The starting design is an 85-residue minibinder that lays its first helix across the strands and neighboring loops of an HTH asnC-type domain-containing protein from Actinomycetes. All complexes here are modeled, and the binding outcomes drawn from them are predictions, not measurements.

Target sequence: MSQHTLDELDRAILRQLEDDGRRAFREIARNLGSSEATVRARVKRLQDLNILRIVAFADPERLGDSQLALVFLTVDPARHQAVVDTLTEMPEITYVSTLLGRSDICAEVGSANNAELWAFLNQHVSAIEGVRTTETISICKVHKLRYGTPSKE

Starting design: GSSSAAQYNLYRQFLRALAILFHLNGLDLDEELASEVFEKSGPTGEHAFEVMDRLAKYIKEKGNPTPEEANEEFAKIMEEVEKES

This is the structural model for those sequences.
């Protein structure tokens, strides 16, 4: 079952939910010319097969003093992929990319506070075998953004 | 709503792309200016990425702008795009 062939209705449902993960099944059914019961059954099957996961998005600003940083790494070329693999498995790491230029890897790190952020960087990221240098750009506290706070307050 | 989440994700992508551009060119990003640019960029964020594209072209053509030159041009491009919209 790990290599399912999704039919056209499954794919259309996935596109609807990719656009809006909270879209009502009745609306999806209307948009696709199907029934709510059919859409509900398909969504349940896709979730049961671990093809679809609907998650809540929480605004980091509303969660308190969330700290974000970009870490730019230079690495031993022979270790490049191993470093990427290690970073990707860390729950604190929300983004990893390979760069061409003065740095080899960019990673985005999320932490609850500055102390935990610096501890994580020094104890875990810098300690990865193959990491030569790190340069960290702290993203300051995200200022009030209109999409996290309605503009018509 | 999902619209708010989508805009937040676009903002993070925008900041990340700018930070990478500035870092690779030895420049310091002005986060407050970046926030202003995104805030003024319309409901889809389309103008924010247009500003970034123009800035990247400027940096490439200039070669080694100073941080002051890069942020001044960033602000200038924001005003140009805002005026065009």
């Amino acid at each position: 079952m790990s290599q399912h062939t999704l039919d056209e209705l499954d794919r259309a449902i996935l596109r609807q939910l990719e656009d809006d993960g909270r879209r009502a099944f009745r609306e999806i059914a209307r948009n696709l010319g199907s029934s709510e019961a059919t859409v509900r059954a398909r969504v349940k099957r896709l979730q049961d097969l671990n093809i679809l996961r609907i998650v809540a998005f929480a605004d980091p600003e509303r969660l308190g003093d969330s700290q974000l940083a970009l870490v730019f790494l230079t690495v031993d070329p022979a270790r490049h992929q191993a470093v990427v693999d290690t970073l990707t498995e860390m729950p604190e790491i929300t983004y990893v990319s390979t760069l061409l230029g003065r740095s080899d890897i960019c990673a985005e790190v999320g932490s609850a506070n500055n102390a935990e952020l610096w501890a994580f960087l020094n104890q875990h990221v810098s300690a990865i075998e193959g990491v030569r240098t790190t340069e960290t750009i702290s993203i300051c506290k995200v200022h009030k953004l209109r999409y996290g706070t309605p503009s018509k307050e | 709503g999902s619209s708010s989440a989508a805009q937040y994700n676009l903002y993070r992508q925008f900041l990340r792309a700018l930070a990478i551009l500035f870092h690779l060119n030895g420049l310091d990003l002005d986060e407050e200016l970046a926030s202003e640019v995104f805030e003024k960029s319309g409901p889809t964020g389309e103008h924010a990425f247009e500003v970034m594209d123009r800035l990247a072209k400027y940096i490439k053509e200039k070669g080694n702008p100073t941080p002051e030159e890069a942020n001044e041009e960033f602000a200038k491009i924001m005003e140009e795009v805002e005026k065009e919209s």

Near the start of helix 1, binder A5, Q7, Y8 and Y11 rest on a patch formed by target F57, P60, L145 and Y147. Midway along, binder R12 and R16 both form salt bridges with target E108. Farther on, binder I20, H23 and L24 cover the surface around target F72, L99 and R102. From helix 2, binder E31 reaches target I139 and the backbone of C140.

Each round makes replacements in the best design so far, called the template.

## Round 1: H23N + G26A

H23N + G26A sharply reduces predicted binding. Binder H23 lies against target F72, R102 and E135 and hydrogen-bonds to S103, while the binder's loop residue G26 grazes target R102. The variant cannot be placed reliably. Asparagine may cover too little surface, or alanine may strain the loop.

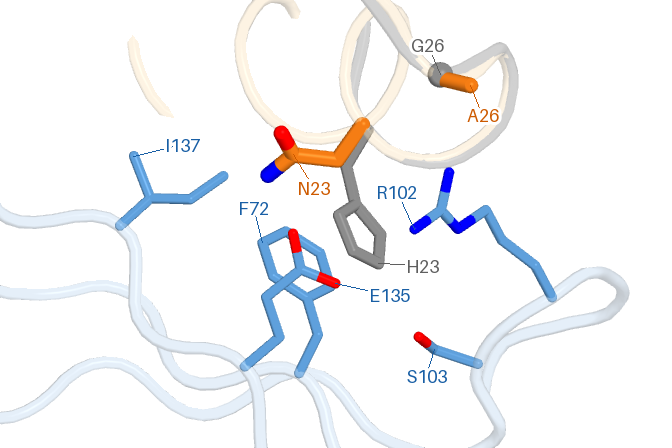
H23N + G26A overlaid on the earlier pose near target F72, R102 and S103, with old side chains gray, new ones orange and target residues blue. Each close-up shows one of several predicted models, with close polar atoms joined by dashes; the text follows the consensus of the predictions, so the two can differ.

## Round 2: A5R + R16M

A5R + R16M is computed to be strongly unfavorable, leaving no dependable pose. In the template, binder A5 touches target F57, and binder R16 crosses target L70 and Y95 and pairs with E108. Methionine cannot form that salt bridge, and a bulky arginine may fit poorly against target F57.

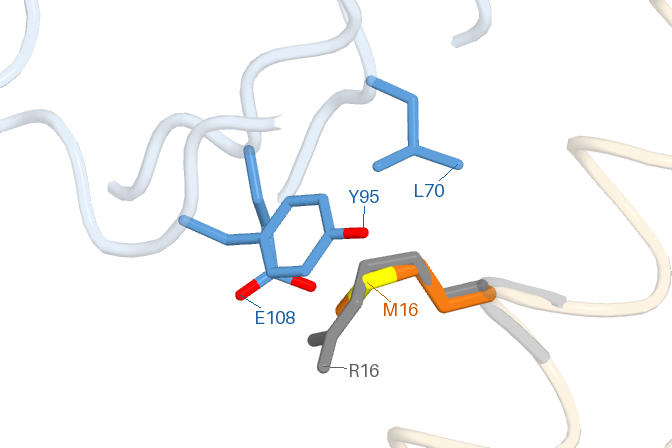
R16M overlaid on the earlier pose beside target L70, Y95 and E108.

## Round 3: L24Q + F38W

With L24Q + F38W, predicted binding is improved, and the variant becomes the template. Binder L24 rests on target L99. The glutamine keeps that contact, adds target R102 and S103, and hydrogen-bonds to the backbone of L100 and S103. An amide suits a loop with exposed backbone groups. Binder position 38, in helix 2, has no lasting target contact before or after, so Q24 is the likelier contributor, though it is not tested alone.

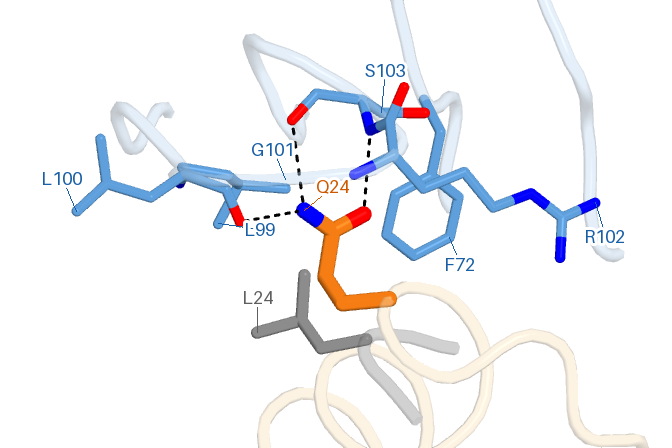
L24Q beside target L99, L100, R102 and S103.

## Round 4: S35L + W38F

S35L + W38F leaves predicted binding essentially unchanged, so the template stays. Binder S35 only brushes target H143, whereas the leucine meets target K144 and L145, and the phenylalanine also reaches L145. As the pose moves, binder Y11 gains target V142 and binder E31 bonds to the target backbone at C140 and K141, but binder Y8 leaves target F57. The added contacts bring no clear benefit.

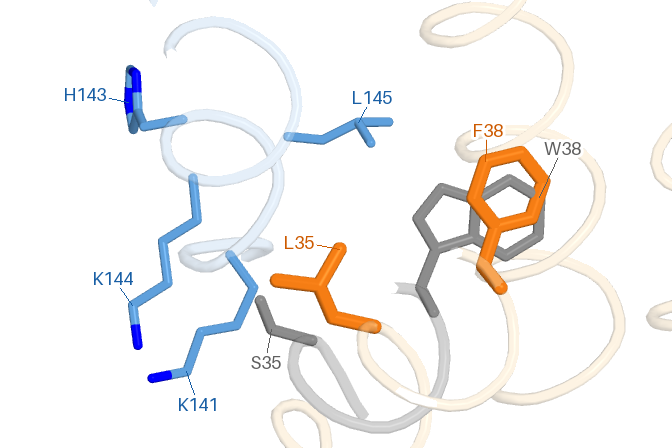
S35L + W38F near target H143, K144 and L145.

## Round 5: S2M + H23Y

Predicted binding is reduced by S2M + H23Y. Binder position 2 stays off the interface. The tyrosine keeps histidine's packing and adds target I137, but trades the hydrogen bond to target S103 for one to E135. Binder I20 also loses target L99, and binder Q24 no longer packs against target S103, suggesting that the larger ring unsettles its neighbors.

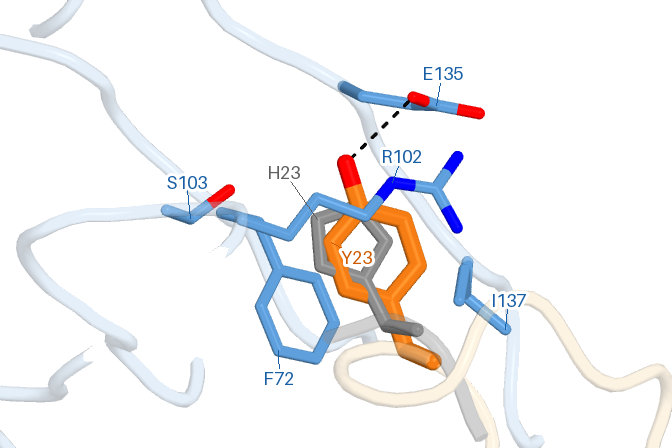
H23Y among target F72, R102, S103, E135 and I137.

## Round 6: R12M + I20Q

R12M + I20Q greatly reduces predicted binding, and no trustworthy complex emerges. In the template, binder R12 touches target L68, hydrogen-bonds to T94 and pairs with E108, while binder I20 sits on target F72, L99 and C106. Removing the charge or putting an amide on that nonpolar patch could each explain the loss.

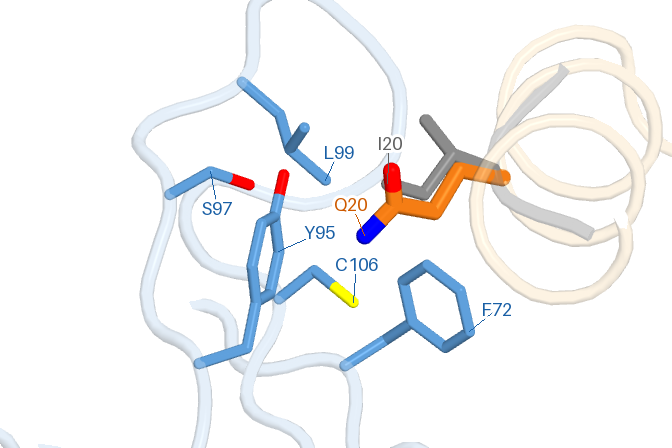
I20Q overlaid on the earlier pose against target F72, L99 and C106.

## Round 7: S2Y + R16M

S2Y + R16M is computed to be highly unfavorable. Binder Y2 makes no stable contact. Binder M16 still covers target L70 and Y95, but meets E108 without a salt bridge. The binder moves, and its R12 loses the hydrogen bond to target T94. As in round 2, a nonpolar chain seems a poor substitute for arginine.

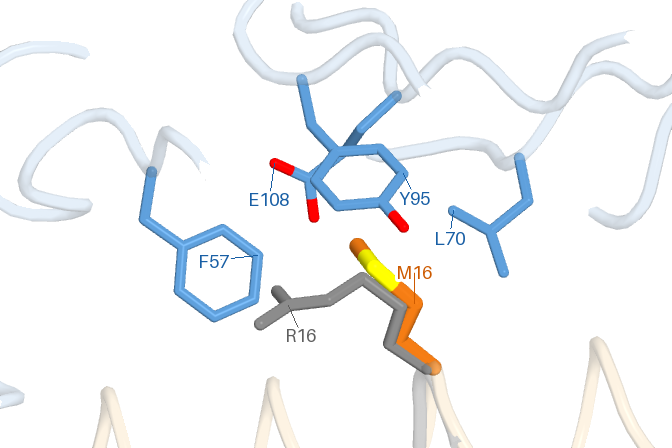
R16M near target L70, Y95 and E108, with the old binder overlaid on the new pose.

## Round 8: R16K + W38F

After R16K + W38F, predicted binding is much reduced. Lysine keeps both the packing and the salt bridge, and binder position 38 remains out of contact. The pose changes, however, and binder Y8, R12 and I20 lose target F57, T94 and L99, respectively. Since W38F is tolerated in round 4, suspicion falls on lysine: arginine's flat guanidinium group may position the helix in a way that charge alone cannot.

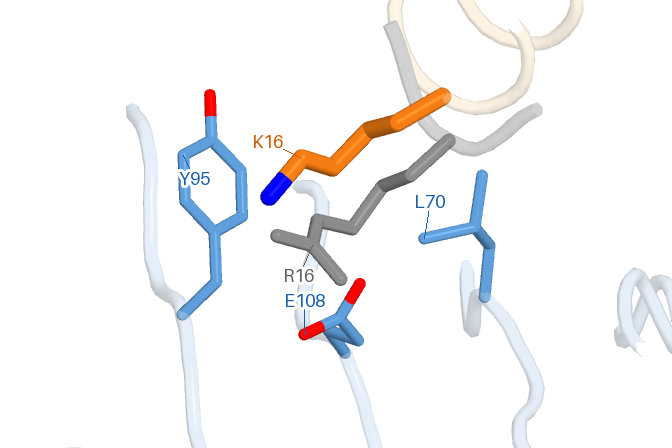
R16K beside target L70, Y95 and E108.

## Round 9: I20M + S35Q

I20M + S35Q brings a large reduction in predicted binding, and the pose is too uncertain to read. Methionine is still nonpolar, but may match target F72, L99 and C106 less well than compact, branched isoleucine. Binder S35 has little contact to lose, although glutamine there could carry its own cost.

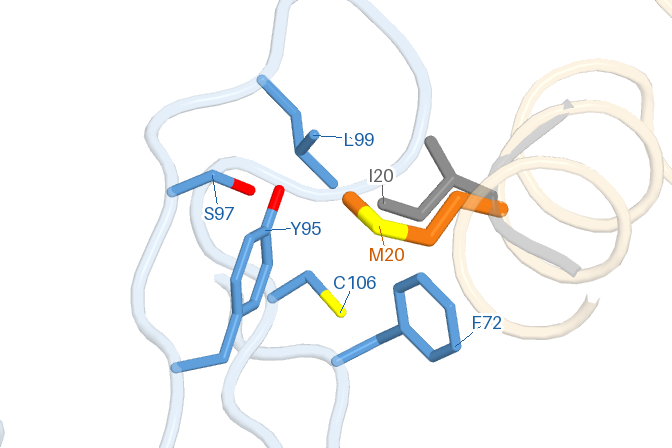
I20M overlaid on the earlier pose near target F72, L99 and C106.

## Round 10: S2H + Q24S

The computed effect of S2H + Q24S is strongly unfavorable, with no reliable placement of the binder. Its S2 has no lasting target contact, whereas its Q24 bonds to the backbone of target L100 and S103. Serine is probably too short to span that gap.

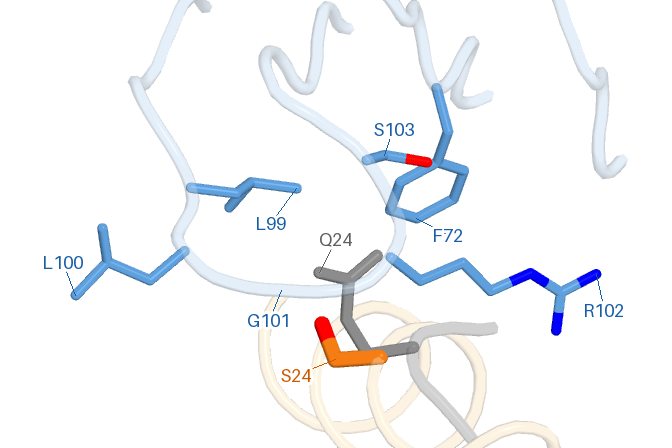
Q24S beside the target segment from L99 to S103.

## Round 11: S4P + S35I

Predicted binding is about unchanged with S4P + S35I, and the template is kept. At the start of helix 1, proline settles against target Y147, which serine only skims. Binder I35 finds no steady partner, and the pose shifts. The replacements may each matter little, or they may cancel.

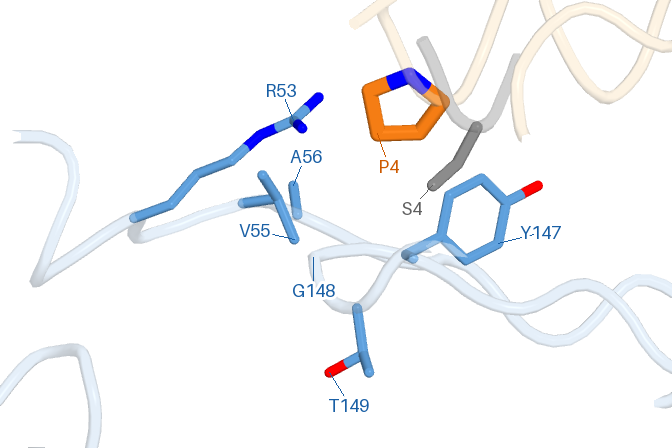
S4P near target Y147, G148 and T149.

## Round 12: L15M + E31R

L15M + E31R is computed to be roughly neutral and is not carried forward. In helix 1, methionine loosens leucine's contact with target I139. Binder E31 only grazes target I137 to I139, while the arginine lies against S138 and bonds to its backbone. In the shifted pose, binder Y11 and E39 gain target V142 and K144, respectively. Gains and losses may balance.

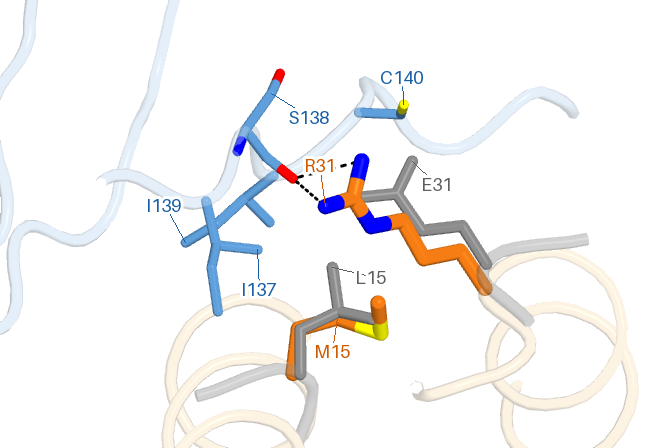
L15M + E31R along target I137, S138, I139 and C140.

## Round 13: Y8M + H23Q

Y8M + H23Q severely reduces predicted binding and yields no convincing pose. In the template, binder Y8 contacts target F57 and L145, and binder H23 contacts target F72, R102 and E135. Both replacements swap a flat ring for a flexible chain, which may loosen both ends of helix 1.

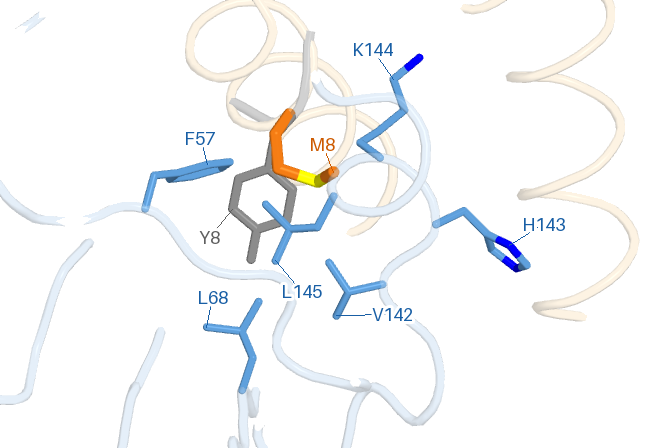
Y8M overlaid on the earlier pose near target F57 and L145.

## Round 14: S4E + Q7I

S4E + Q7I is computed to be very unfavorable, and the binder's position becomes uncertain. In the template, binder S4 hardly reaches target Y147 and binder Q7 has no consistent partner, so the contacts do not explain this result.

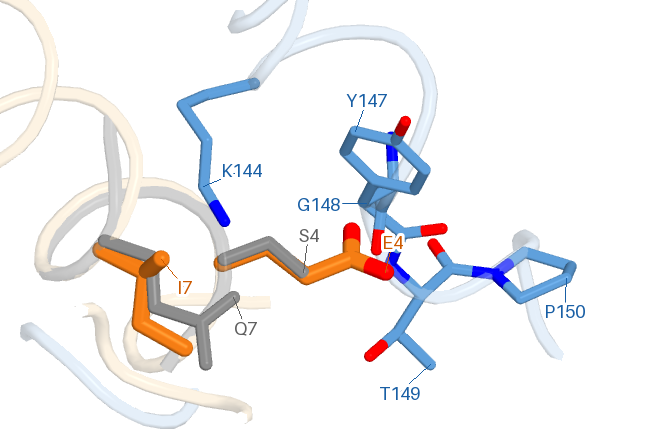
S4E + Q7I overlaid on the earlier pose near target Y147, G148 and P150.

## Round 15: L15M + I20L

Predicted binding is greatly reduced with L15M + I20L, leaving no dependable complex to inspect. Binder L15 ordinarily rests on target I139, but methionine there is tolerated in round 12. That points toward I20L: even moving a side-chain branch may spoil the fit to target F72, L99 and C106.

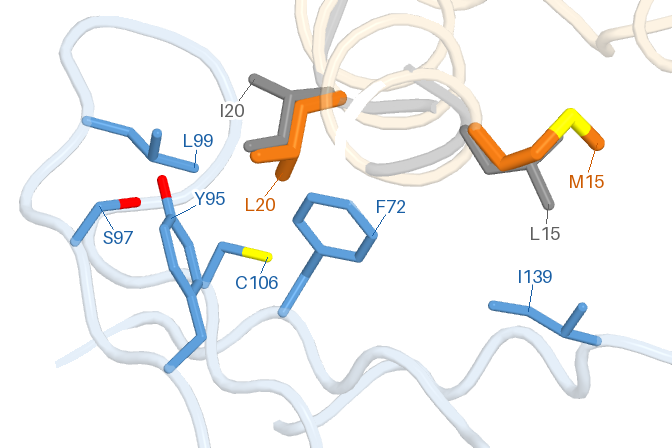
L15M + I20L overlaid on the earlier pose with target F72, L99, C106 and I139.

## Round 16: R12H + I20M

For R12H + I20M, the computed outcome is strongly unfavorable and the pose is unresolved. Histidine is shorter than arginine and mostly neutral, so it is unlikely to keep the links to target T94 and E108. I20M also features in the loss in round 9, so either replacement could be responsible.

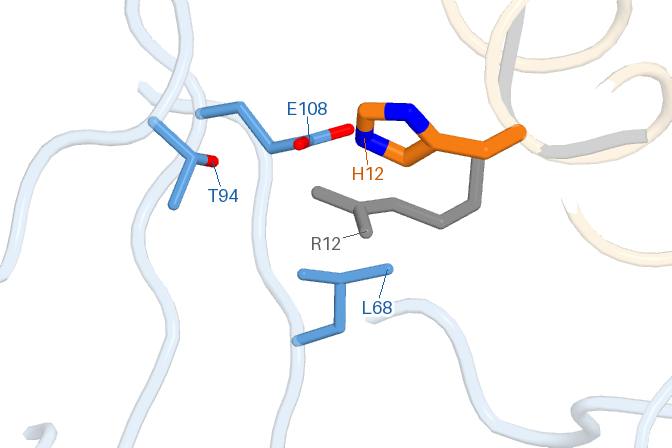
R12H overlaid on the earlier pose beside target L68, T94 and E108.

## Round 17: S4P + E31Q

S4P + E31Q improves predicted binding, and both replacements enter the template. Binder P4 turns a glancing contact with target Y147 into packing and adds a hydrogen bond from its own backbone. Binder Q31 bonds to the backbone of target S138 and C140, in a stretch the glutamate only skims. Binder Y11 and R16 also gain packing against target V142 and E108, respectively.

Unlike a carboxylate, an amide can both donate and accept hydrogen bonds, which may suit this exposed backbone. S4P brings no net gain alongside S35I in round 11, hinting at a role for Q31 without isolating it.

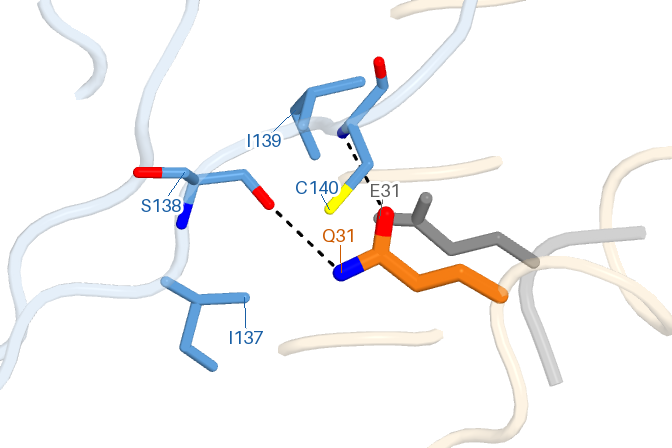
E31Q beside target S138, I139 and C140.

## Round 18: Y11F + Q24W

With Y11F + Q24W, predicted binding is steeply reduced, and no credible pose remains. Binder Y11, which contacts target V142, loses only its hydroxyl. Tryptophan is the more drastic change, and probably cannot reproduce glutamine's bonds to target L100 and S103, though an effect of Y11F is not excluded.

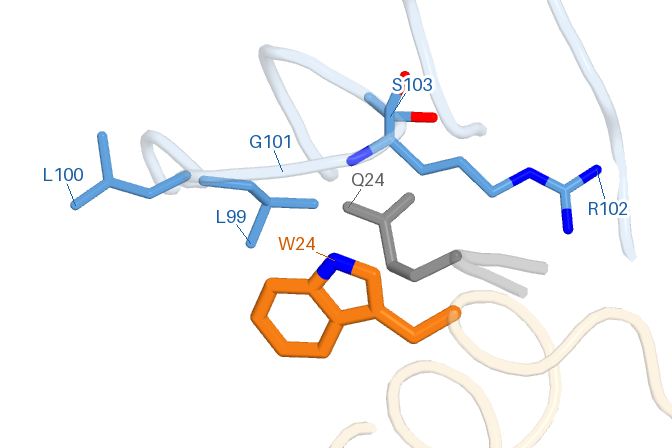
Q24W beside target L99, L100, R102 and S103.

## Round 19: A19I + S35V

A19I + S35V is computed to be favorable and becomes the template. In helix 1, binder A19 scarcely reaches target L70 and F72, whereas isoleucine packs against both and against I137. Binder V35 meets target V142 in place of serine's faint contact with H143. Both replacements plausibly fill space over nonpolar surface, and their contributions cannot be separated.

The pose adjusts, so that binder Q7 bonds to the backbone of target G148, and binder R12 and H23 gain target I139 and I137, respectively. In exchange, binder Y11 leaves target V142, binder R12 loses its bond to target T94, and binder R16 loses packing against target E108 while keeping the salt bridge.

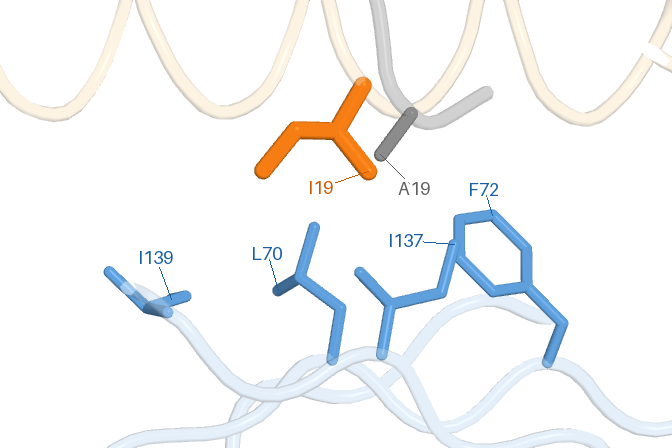
A19I among target L70, F72 and I137.

## The final design

The best design overall comes from round 19 and carries S4P + A19I + L24Q + E31Q + S35V + F38W. Its predicted binding is greatly improved over the start, and its interface is modeled with confidence.

Final sequence: GSSPAAQYNLYRQFLRALIILFHQNGLDLDQELAVEVWEKSGPTGEHAFEVMDRLAKYIKEKGNPTPEEANEEFAKIMEEVEKES

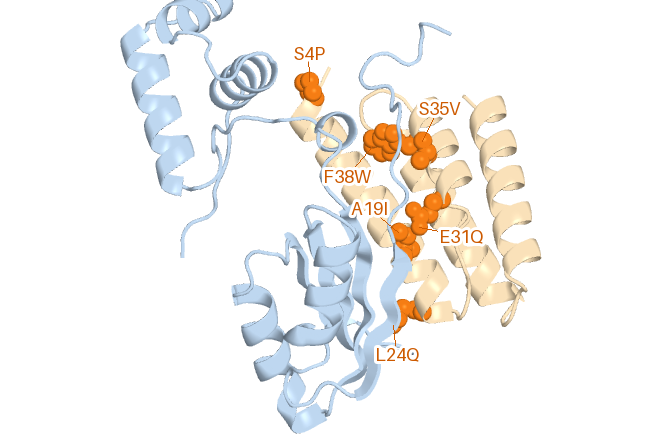
The whole final complex, with the target pale blue, the binder pale orange and side chains that differ from the start as orange spheres.

## What this target wants from a binder

The predictions favor a helix with closely fitted nonpolar side chains over the target's strands: binder I20 on target F72, L99 and C106, and binder I19 on target L70, F72 and I137. Beside these, they favor arginines at binder positions 12 and 16, both paired with target E108. Rings flank this center, with binder Y8 on target F57 and binder H23 against target F72 and R102.

At the edges, the favored designs use glutamines at binder positions 24 and 31 to hydrogen-bond to the target backbone, and compact nonpolar residues, binder P4 and V35, to meet target loops. Extra contacts from helix 2 do not always improve predicted binding.

Because replacements come in pairs, the cautions for single binder positions are inferences. The predictions argue against replacing either arginine, even with lysine at 16, and against leucine, methionine or glutamine at 20. They also disfavor asparagine, glutamine or tyrosine at 23, and a side chain as short as serine or as bulky as tryptophan at 24.